# Side-chain replacements in a minibinder for a Campylobacter hydrolase

The target is an RBBP9/YdeN family alpha/beta hydrolase from Campylobacter, possibly just one domain of it.

Target sequence: MKQKHLYIVHGYDASPTSHWFGWLKRKLVSDDVKVDIIKMPTPATPKLEEWLEVLSNSINFDDEVYLVGHSLGCPTILNFLQGPAAKAQISGVLLVNGFAGSIPKFEFLDEFTSGGFDKFELAYEILKNMTSKGCSNLMLCKNGASSCSRA

Starting binder: GPELEIIPENPKETEKIAEEIKKMLEEKLKKGEITEDEYYLLLALATSIEKIKNGVKNFVIAVRLSNPFS

In silico complex, binder last:
Amino acid sequence: MKQKHLYIVHGYDASPTSHWFGWLKRKLVSDDVKVDIIKMPTPATPKLEEWLEVLSNSINFDDEVYLVGHSLGCPTILNFLQGPAAKAQISGVLLVNGFAGSIPKFEFLDEFTSGGFDKFELAYEILKNMTSKGCSNLMLCKNGASSCSRA
Amino acid sequence: GPELEIIPENPKETEKIAEEIKKMLEEKLKKGEITEDEYYLLLALATSIEKIKNGVKNFVIAVRLSNPFS
């Protein structure tokens, strides 16, 4: 049985101690589950190439890999799965407050989204192709959750 | 294939626990103890925890909140 390994990717100007990341790690860490909250370089001046390199060096694809992204960490994960890890198998993905376009006054982040993710729907299709299996999930949104069902 | 395999431990009891968590969050939302953003965030986190612990694979869960900095 493969080791379960969850990796949390924080967002802009954040750190491994931000938000709910520590809480999630404490809920999941066990003999069967490892959790790493990856510290991204220069979080206040993020560079896509550097963040992708850190993911490539940090993630052990011999394990049963789960990815959690928050904010800028979400498009980072999508770039990673579309590029460096395009052939990798991922067992699950949680994307919290991700985005796929330009944010006014945060245009210096545009390199993270200029690859054309087209919201979560395109991201969903990308993730489907990488898991080698169908996808069963629930996309939860404000004002009525939308769900993404896979046959 | 699909996630149709036998749930590792007690799938009936696991489903019951997941339903109770959702019910508890709904009650807190009705009482104003949590915001709608908090409801969806906690539901997504609890659902992800449940899937990982029970060996459910090949899932994608996405949540978007009204406050993008939450």

Every structure and effect described here is predicted, and none rests on measurement.

## Glycine for Leu45, glutamine for Val56

Q: How does a mutant with glycine in place of Leu45 and glutamine in place of Val56 compare with the parent, the best binder so far?

A: It is predicted to impair binding greatly. In the binder's second helix, Leu45 packs against target Trp20 and Trp23, which glycine cannot do. The binder shifts and its Ile49 also loses packing, while loop residue Gln56 only grazes the target.

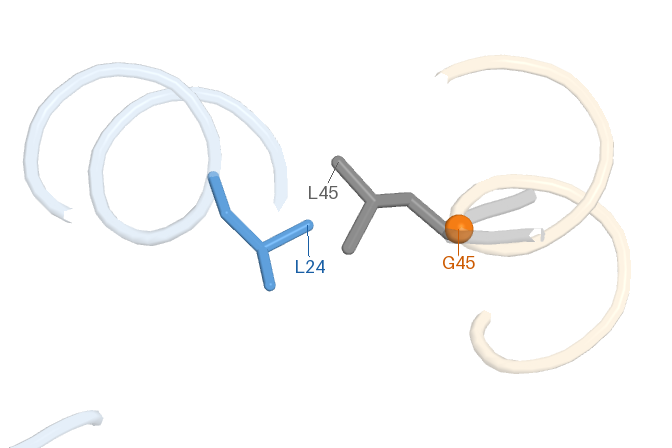
Glycine in place of Leu45 near target Leu24, with the old binder overlaid on the new pose: old side chain gray, new orange, target blue. Throughout, dashed lines are the polar contacts of just the one model drawn; some don't hold up in repeat predictions, and the text doesn't count them.

## Glutamate for Asn58, valine for Ile61

Q: What follows from glutamate in place of Asn58 and valine in place of Ile61?

A: The pair is predicted to impair binding. Both keep their backbone hydrogen bonds, and Val61, in the binder's second strand, still meets target Leu94. Neighboring Lys57 stops packing on target Ser91, but the cause is unclear.

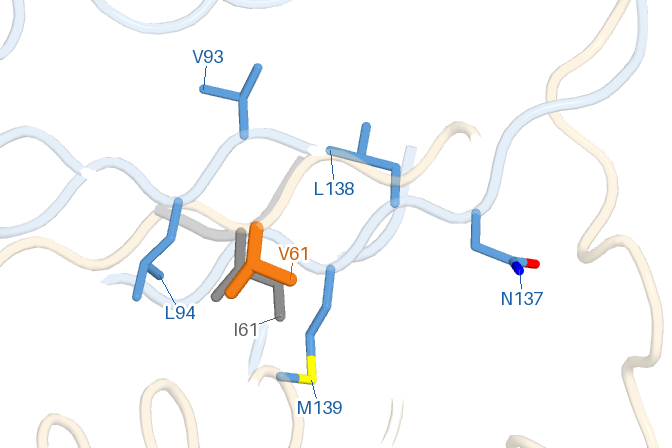
Valine in place of Ile61, with target Val93, Leu94 and Met139.

## Isoleucine for Leu41, valine for Lys53

Q: What about isoleucine in place of Leu41 and valine in place of Lys53, both in the second helix?

A: These replacements are predicted to impair binding severely. Ile41 retains the contact with target Trp20. Valine, however, cannot supply lysine's hydrogen bond to the backbone of target Lys27, a plausible cost.

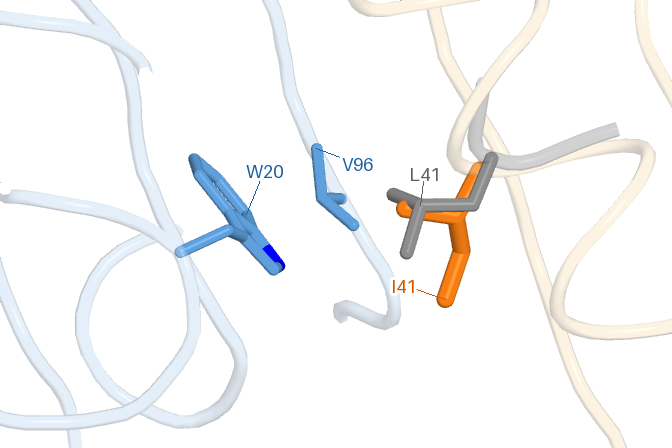
Isoleucine in place of Leu41, with target Trp20 and Val96.

## Tyrosine for Ile61, histidine for Asn67

Q: How do tyrosine in place of Ile61 and histidine in place of Asn67 fare?

A: The mutant is predicted to impair binding sharply. Tyr61 preserves the strand's contacts, but His67 loses a faint touch on target Asn97, and binder Ser70 loses its bond to target His70. The bulkier ring at 61 may move the binder.

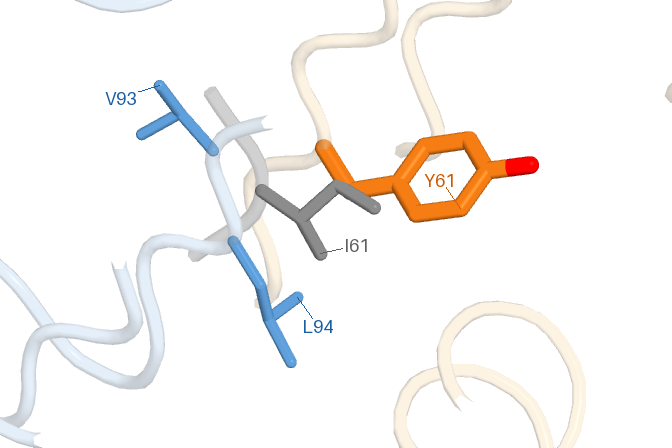
Tyrosine in place of Ile61 by target Val93 and Leu94, old binder overlaid.

## Tyrosine for Gly1, isoleucine for Leu41

Q: What happens with tyrosine in place of Gly1 and isoleucine in place of Leu41?

A: Predicted binding is about unchanged. The previously free N-terminus now lies against target Trp20 and Trp23, and Ile41 adds target Val96. Isoleucine seems tolerable here, casting suspicion on the earlier Lys53 replacement, though Tyr1 could be compensating.

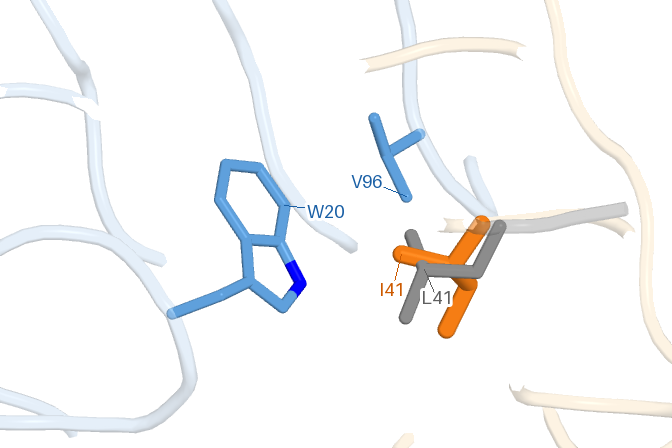
Isoleucine in place of Leu41 beside target Trp20 and Val96.

## Phenylalanine for Leu43, leucine for Ala62

Q: What comes of phenylalanine in place of Leu43 and leucine in place of Ala62?

A: Predicted binding hardly moves. Helix position 43 gains target Met139 and Cys148, while strand position 62 goes from glancing contact to packing against target Leu95, Phe120 and Leu140. Why this hydrophobic packing brings no benefit is unexplained.

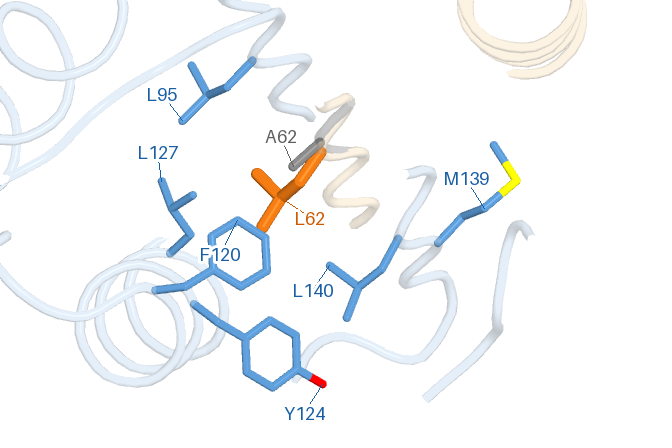
Leucine in place of Ala62, with target Leu95, Phe120 and Leu140.

## Valine for Ile52, threonine for Ser70

Q: Do valine in place of Ile52 and threonine in place of Ser70 matter?

A: They leave predicted binding much the same. Val52, in the second helix, keeps target Leu28 and Tyr66 and adds Val33, so a smaller branched side chain apparently suffices. Terminal Thr70 adds a backbone bond to target Trp20.

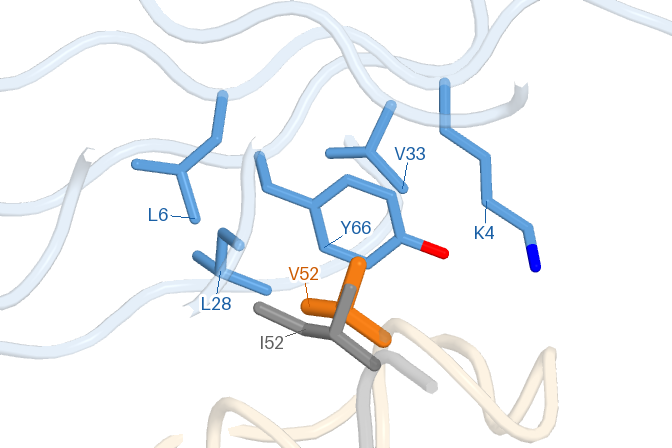
Valine in place of Ile52, with target Leu28, Val33 and Tyr66.

## Valine for Ile49, alanine for Val60

Q: What is the effect of valine in place of Ile49 and alanine in place of Val60?

A: Together they are predicted to impair binding. Helix residue Ile49 spans target Trp23, Leu24, Lys27 and Leu28, whereas the shorter valine reaches only Leu28. That loss probably outweighs the new backbone bond between Ala60 and target Leu138.

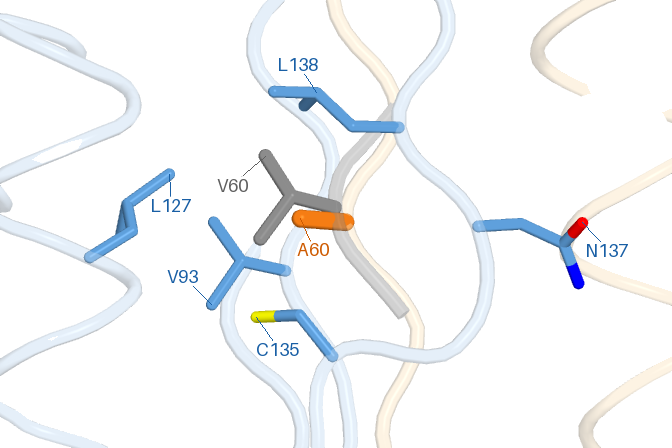
Alanine in place of Val60, with target Val93, Asn137 and Leu138.

## Isoleucine for Leu45, leucine for Ile61

Q: How does the binder take isoleucine in place of Leu45 and leucine in place of Ile61?

A: The exchange is predicted to impair binding heavily. Ile45 keeps both target tryptophans, but Leu61 no longer packs on target Leu94, and binder Ile49 loses target Trp23. As these are isomers, shape seems to count beyond hydrophobicity.

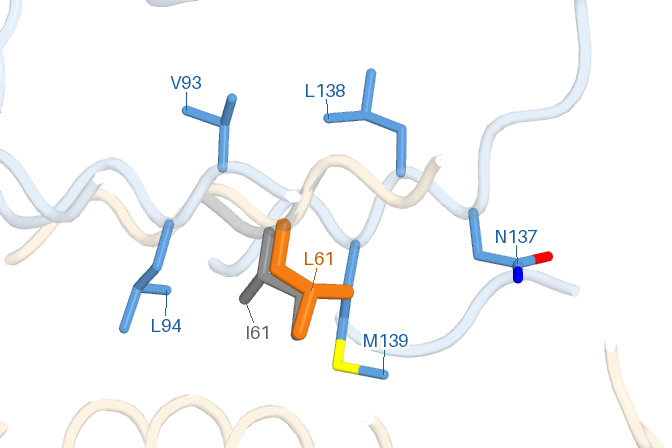
Leucine in place of Ile61, with target Val93 and Leu94.

## Leucine for Lys51, glutamine for Ser70

Q: What results from leucine in place of Lys51 and glutamine in place of Ser70?

A: This mutant is predicted to improve binding and becomes the parent. Helix position 51 has no stable target contact either way, although leucine may favor the helix. Gln70 keeps the backbone bond to target His70 and adds one to target Asn97. Either replacement could be responsible.

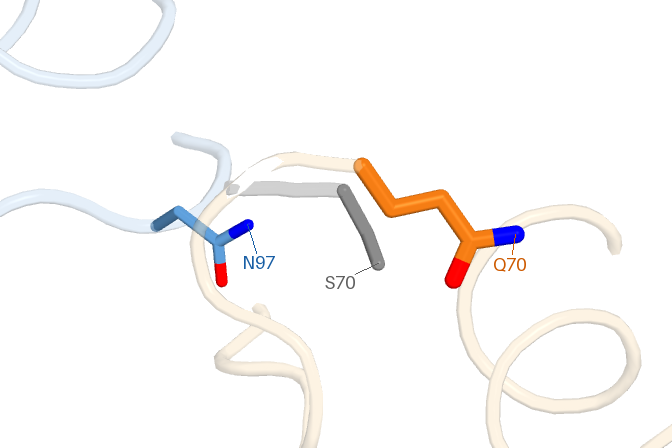
Glutamine in place of Ser70, with target Asn97.

## Arginine for Glu15, aspartate for Ser66

Q: What do arginine in place of Glu15 and aspartate in place of Ser66 do?

A: They are predicted to improve binding, and both pass into the new parent. In the first helix, arginine's long side chain rests on target Met139, where glutamate makes no lasting contact. This may explain the gain, though loop residue Asp66, which stays off the target, could help indirectly.

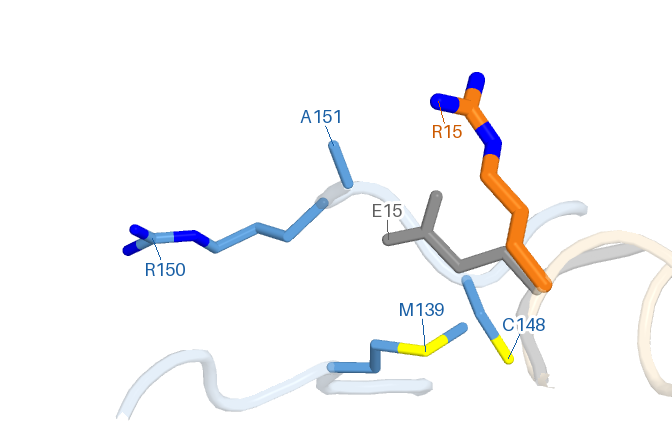
Arginine in place of Glu15 near target Met139 and Cys148, old binder overlaid.

## Histidine for Tyr39, leucine for Phe69

Q: Where do histidine in place of Tyr39 and leucine in place of Phe69 lead?

A: They are predicted to impair binding markedly. His39 loses a slight touch on target Ala145. Leu69, in the tail, moves from brushing target His19 and Asn97 into a hydrophobic patch including Phe99 and Phe106. The tail loses bonds to target Asn97 and His70, perhaps the greater cost.

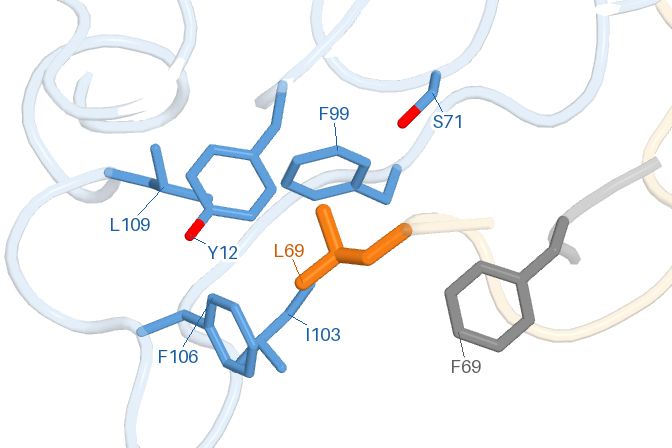
Leucine in place of Phe69 among target Tyr12, Phe99 and Phe106, old binder overlaid.

## Phenylalanine for Pro2, alanine for Ile61

Q: How about phenylalanine in place of Pro2 and alanine in place of Ile61?

A: The combination is predicted to impair binding greatly. Near the N-terminus, position 2 trades target Asn143 for Cys141. Ala61 keeps its backbone bonds and target Leu94, but the pose changes, possibly because a methyl group fills isoleucine's space poorly.

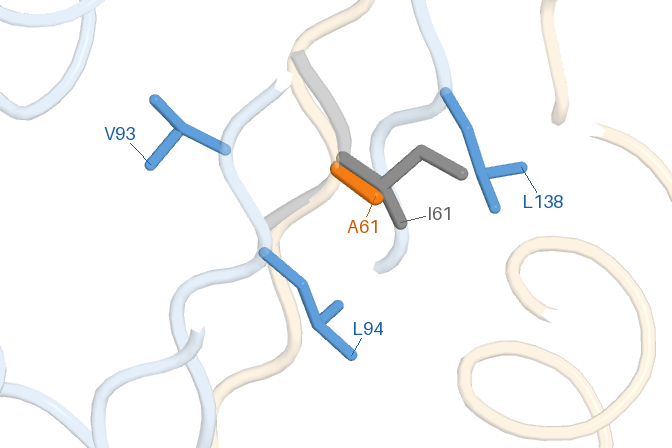
Alanine in place of Ile61, with target Val93, Leu94 and Leu138.

## Methionine for Ile7, serine for Gly55

Q: What changes with methionine in place of Ile7 and serine in place of Gly55?

A: Predicted binding stays roughly level. In the first strand, Met7 preserves the hydrophobic packing on target Leu127 and Leu138 and adds Ala123 and Tyr124. Loop residue Ser55 turns a faint contact with target Lys4 into a hydrogen bond.

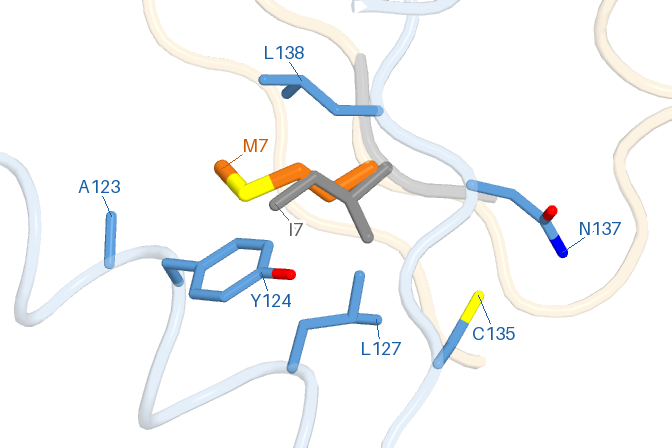
Methionine in place of Ile7, with target Ala123, Tyr124, Leu127 and Leu138.

## Serine for Ile7, lysine for Glu19

Q: And serine in place of Ile7 with lysine in place of Glu19?

A: This mutant is predicted to impair binding. Small, polar serine loses both target leucines that methionine keeps, suggesting that position 7 needs hydrophobic bulk. Lys19, in the first helix, also drops weak contacts with target Ser147 and Cys148.

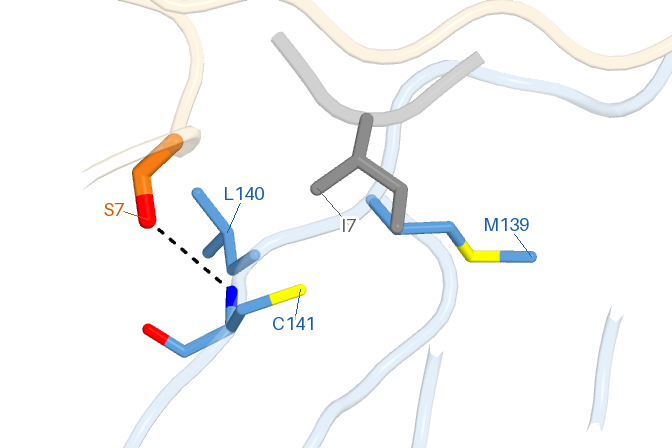
Serine in place of Ile7 near target Met139, Leu140 and Cys141, old binder overlaid.

## Arginine for Pro8, asparagine for Leu65

Q: How do arginine in place of Pro8 and asparagine in place of Leu65 perform?

A: They are predicted to impair binding. The first strand loses proline's packing on target Met139. Loop residue Asn65 still bonds to target Asn97 but packs on Asn143 instead, and binder Pro68 releases Asn97. Losing either nonpolar side chain may matter.

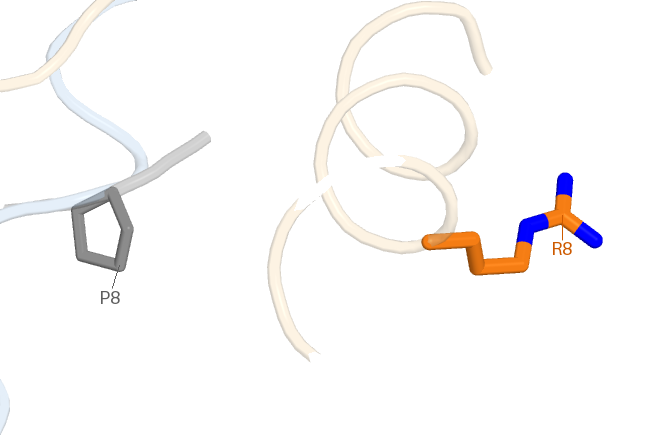
Arginine in place of Pro8, old binder overlaid, with no target residue close enough to draw.

## Lysine for Ser48, isoleucine for Phe59

Q: What follows from lysine in place of Ser48 and isoleucine in place of Phe59?

A: The replacements are predicted to impair binding severely, and the complex cannot be modelled reliably. In the parent, helix residue Ser48 grazes target Leu94, and strand residue Phe59 lies against target Tyr66 and Gly92. A charge near leucine or the missing ring could be disruptive.

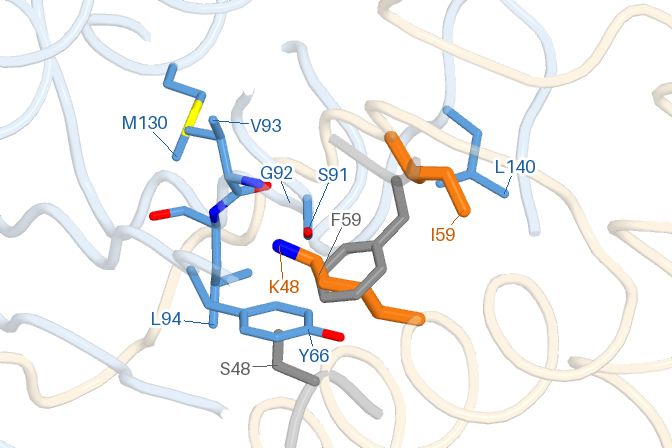
Lysine in place of Ser48 and isoleucine in place of Phe59, with target Tyr66, Gly92 and Leu94.

## Lysine for Arg15, lysine for Val63

Q: What is expected of lysine in place of both Arg15 and Val63?

A: This is predicted to impair binding strongly. Lys15 loses target Met139 despite keeping the charge. Lys63 retains the strand's backbone bonds but gives up packing on target Val96, a nonpolar neighbor likely ill suited to lysine.

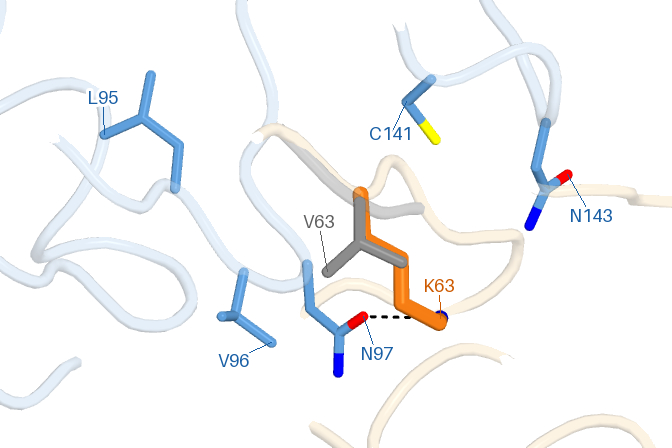
Lysine in place of Val63, with target Leu95, Val96 and Asn97.

## The resulting design

The best design has arginine in place of Glu15, leucine in place of Lys51, aspartate in place of Ser66 and glutamine in place of Ser70. Together these are predicted to improve binding greatly over the start, with a confidently modelled interface.

Final binder: GPELEIIPENPKETRKIAEEIKKMLEEKLKKGEITEDEYYLLLALATSIELIKNGVKNFVIAVRLDNPFQ

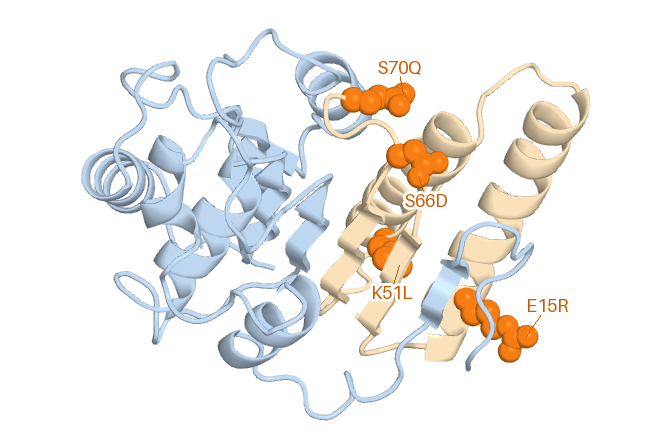
The whole final complex, target pale blue and binder pale orange, with side chains differing from the start as orange spheres.

## What this target wants

Replacements come in pairs, so individual preferences are inferences. The predictions favor two binder strands paired with target backbone: Leu4 and Ile6 along target Cys141 and Met139, and Phe59, Ile61 and Val63 along target Val93, Leu95 and Asn97. Side chains appear to matter too: an aromatic ring at 59, valine at 63 and isoleucine at 61, where every mutant tried is predicted to impair binding.

On the binder's second helix, they favor branched hydrophobic residues at 41, 45, 49 and 52, covering target Trp20, Trp23, Leu24 and Leu28, plus lysine's hydrogen bond at 53. They also favor hydrophobic bulk at binder position 7, Pro8 and Arg15 against target Met139, and a tail bonded to target Asn97 and His70.

They disfavor shrinking binder Leu45 or Ile49, placing lysine at 48 or 63, and drawing the tail toward target Ser71. Extra contacts alone often bring no predicted gain.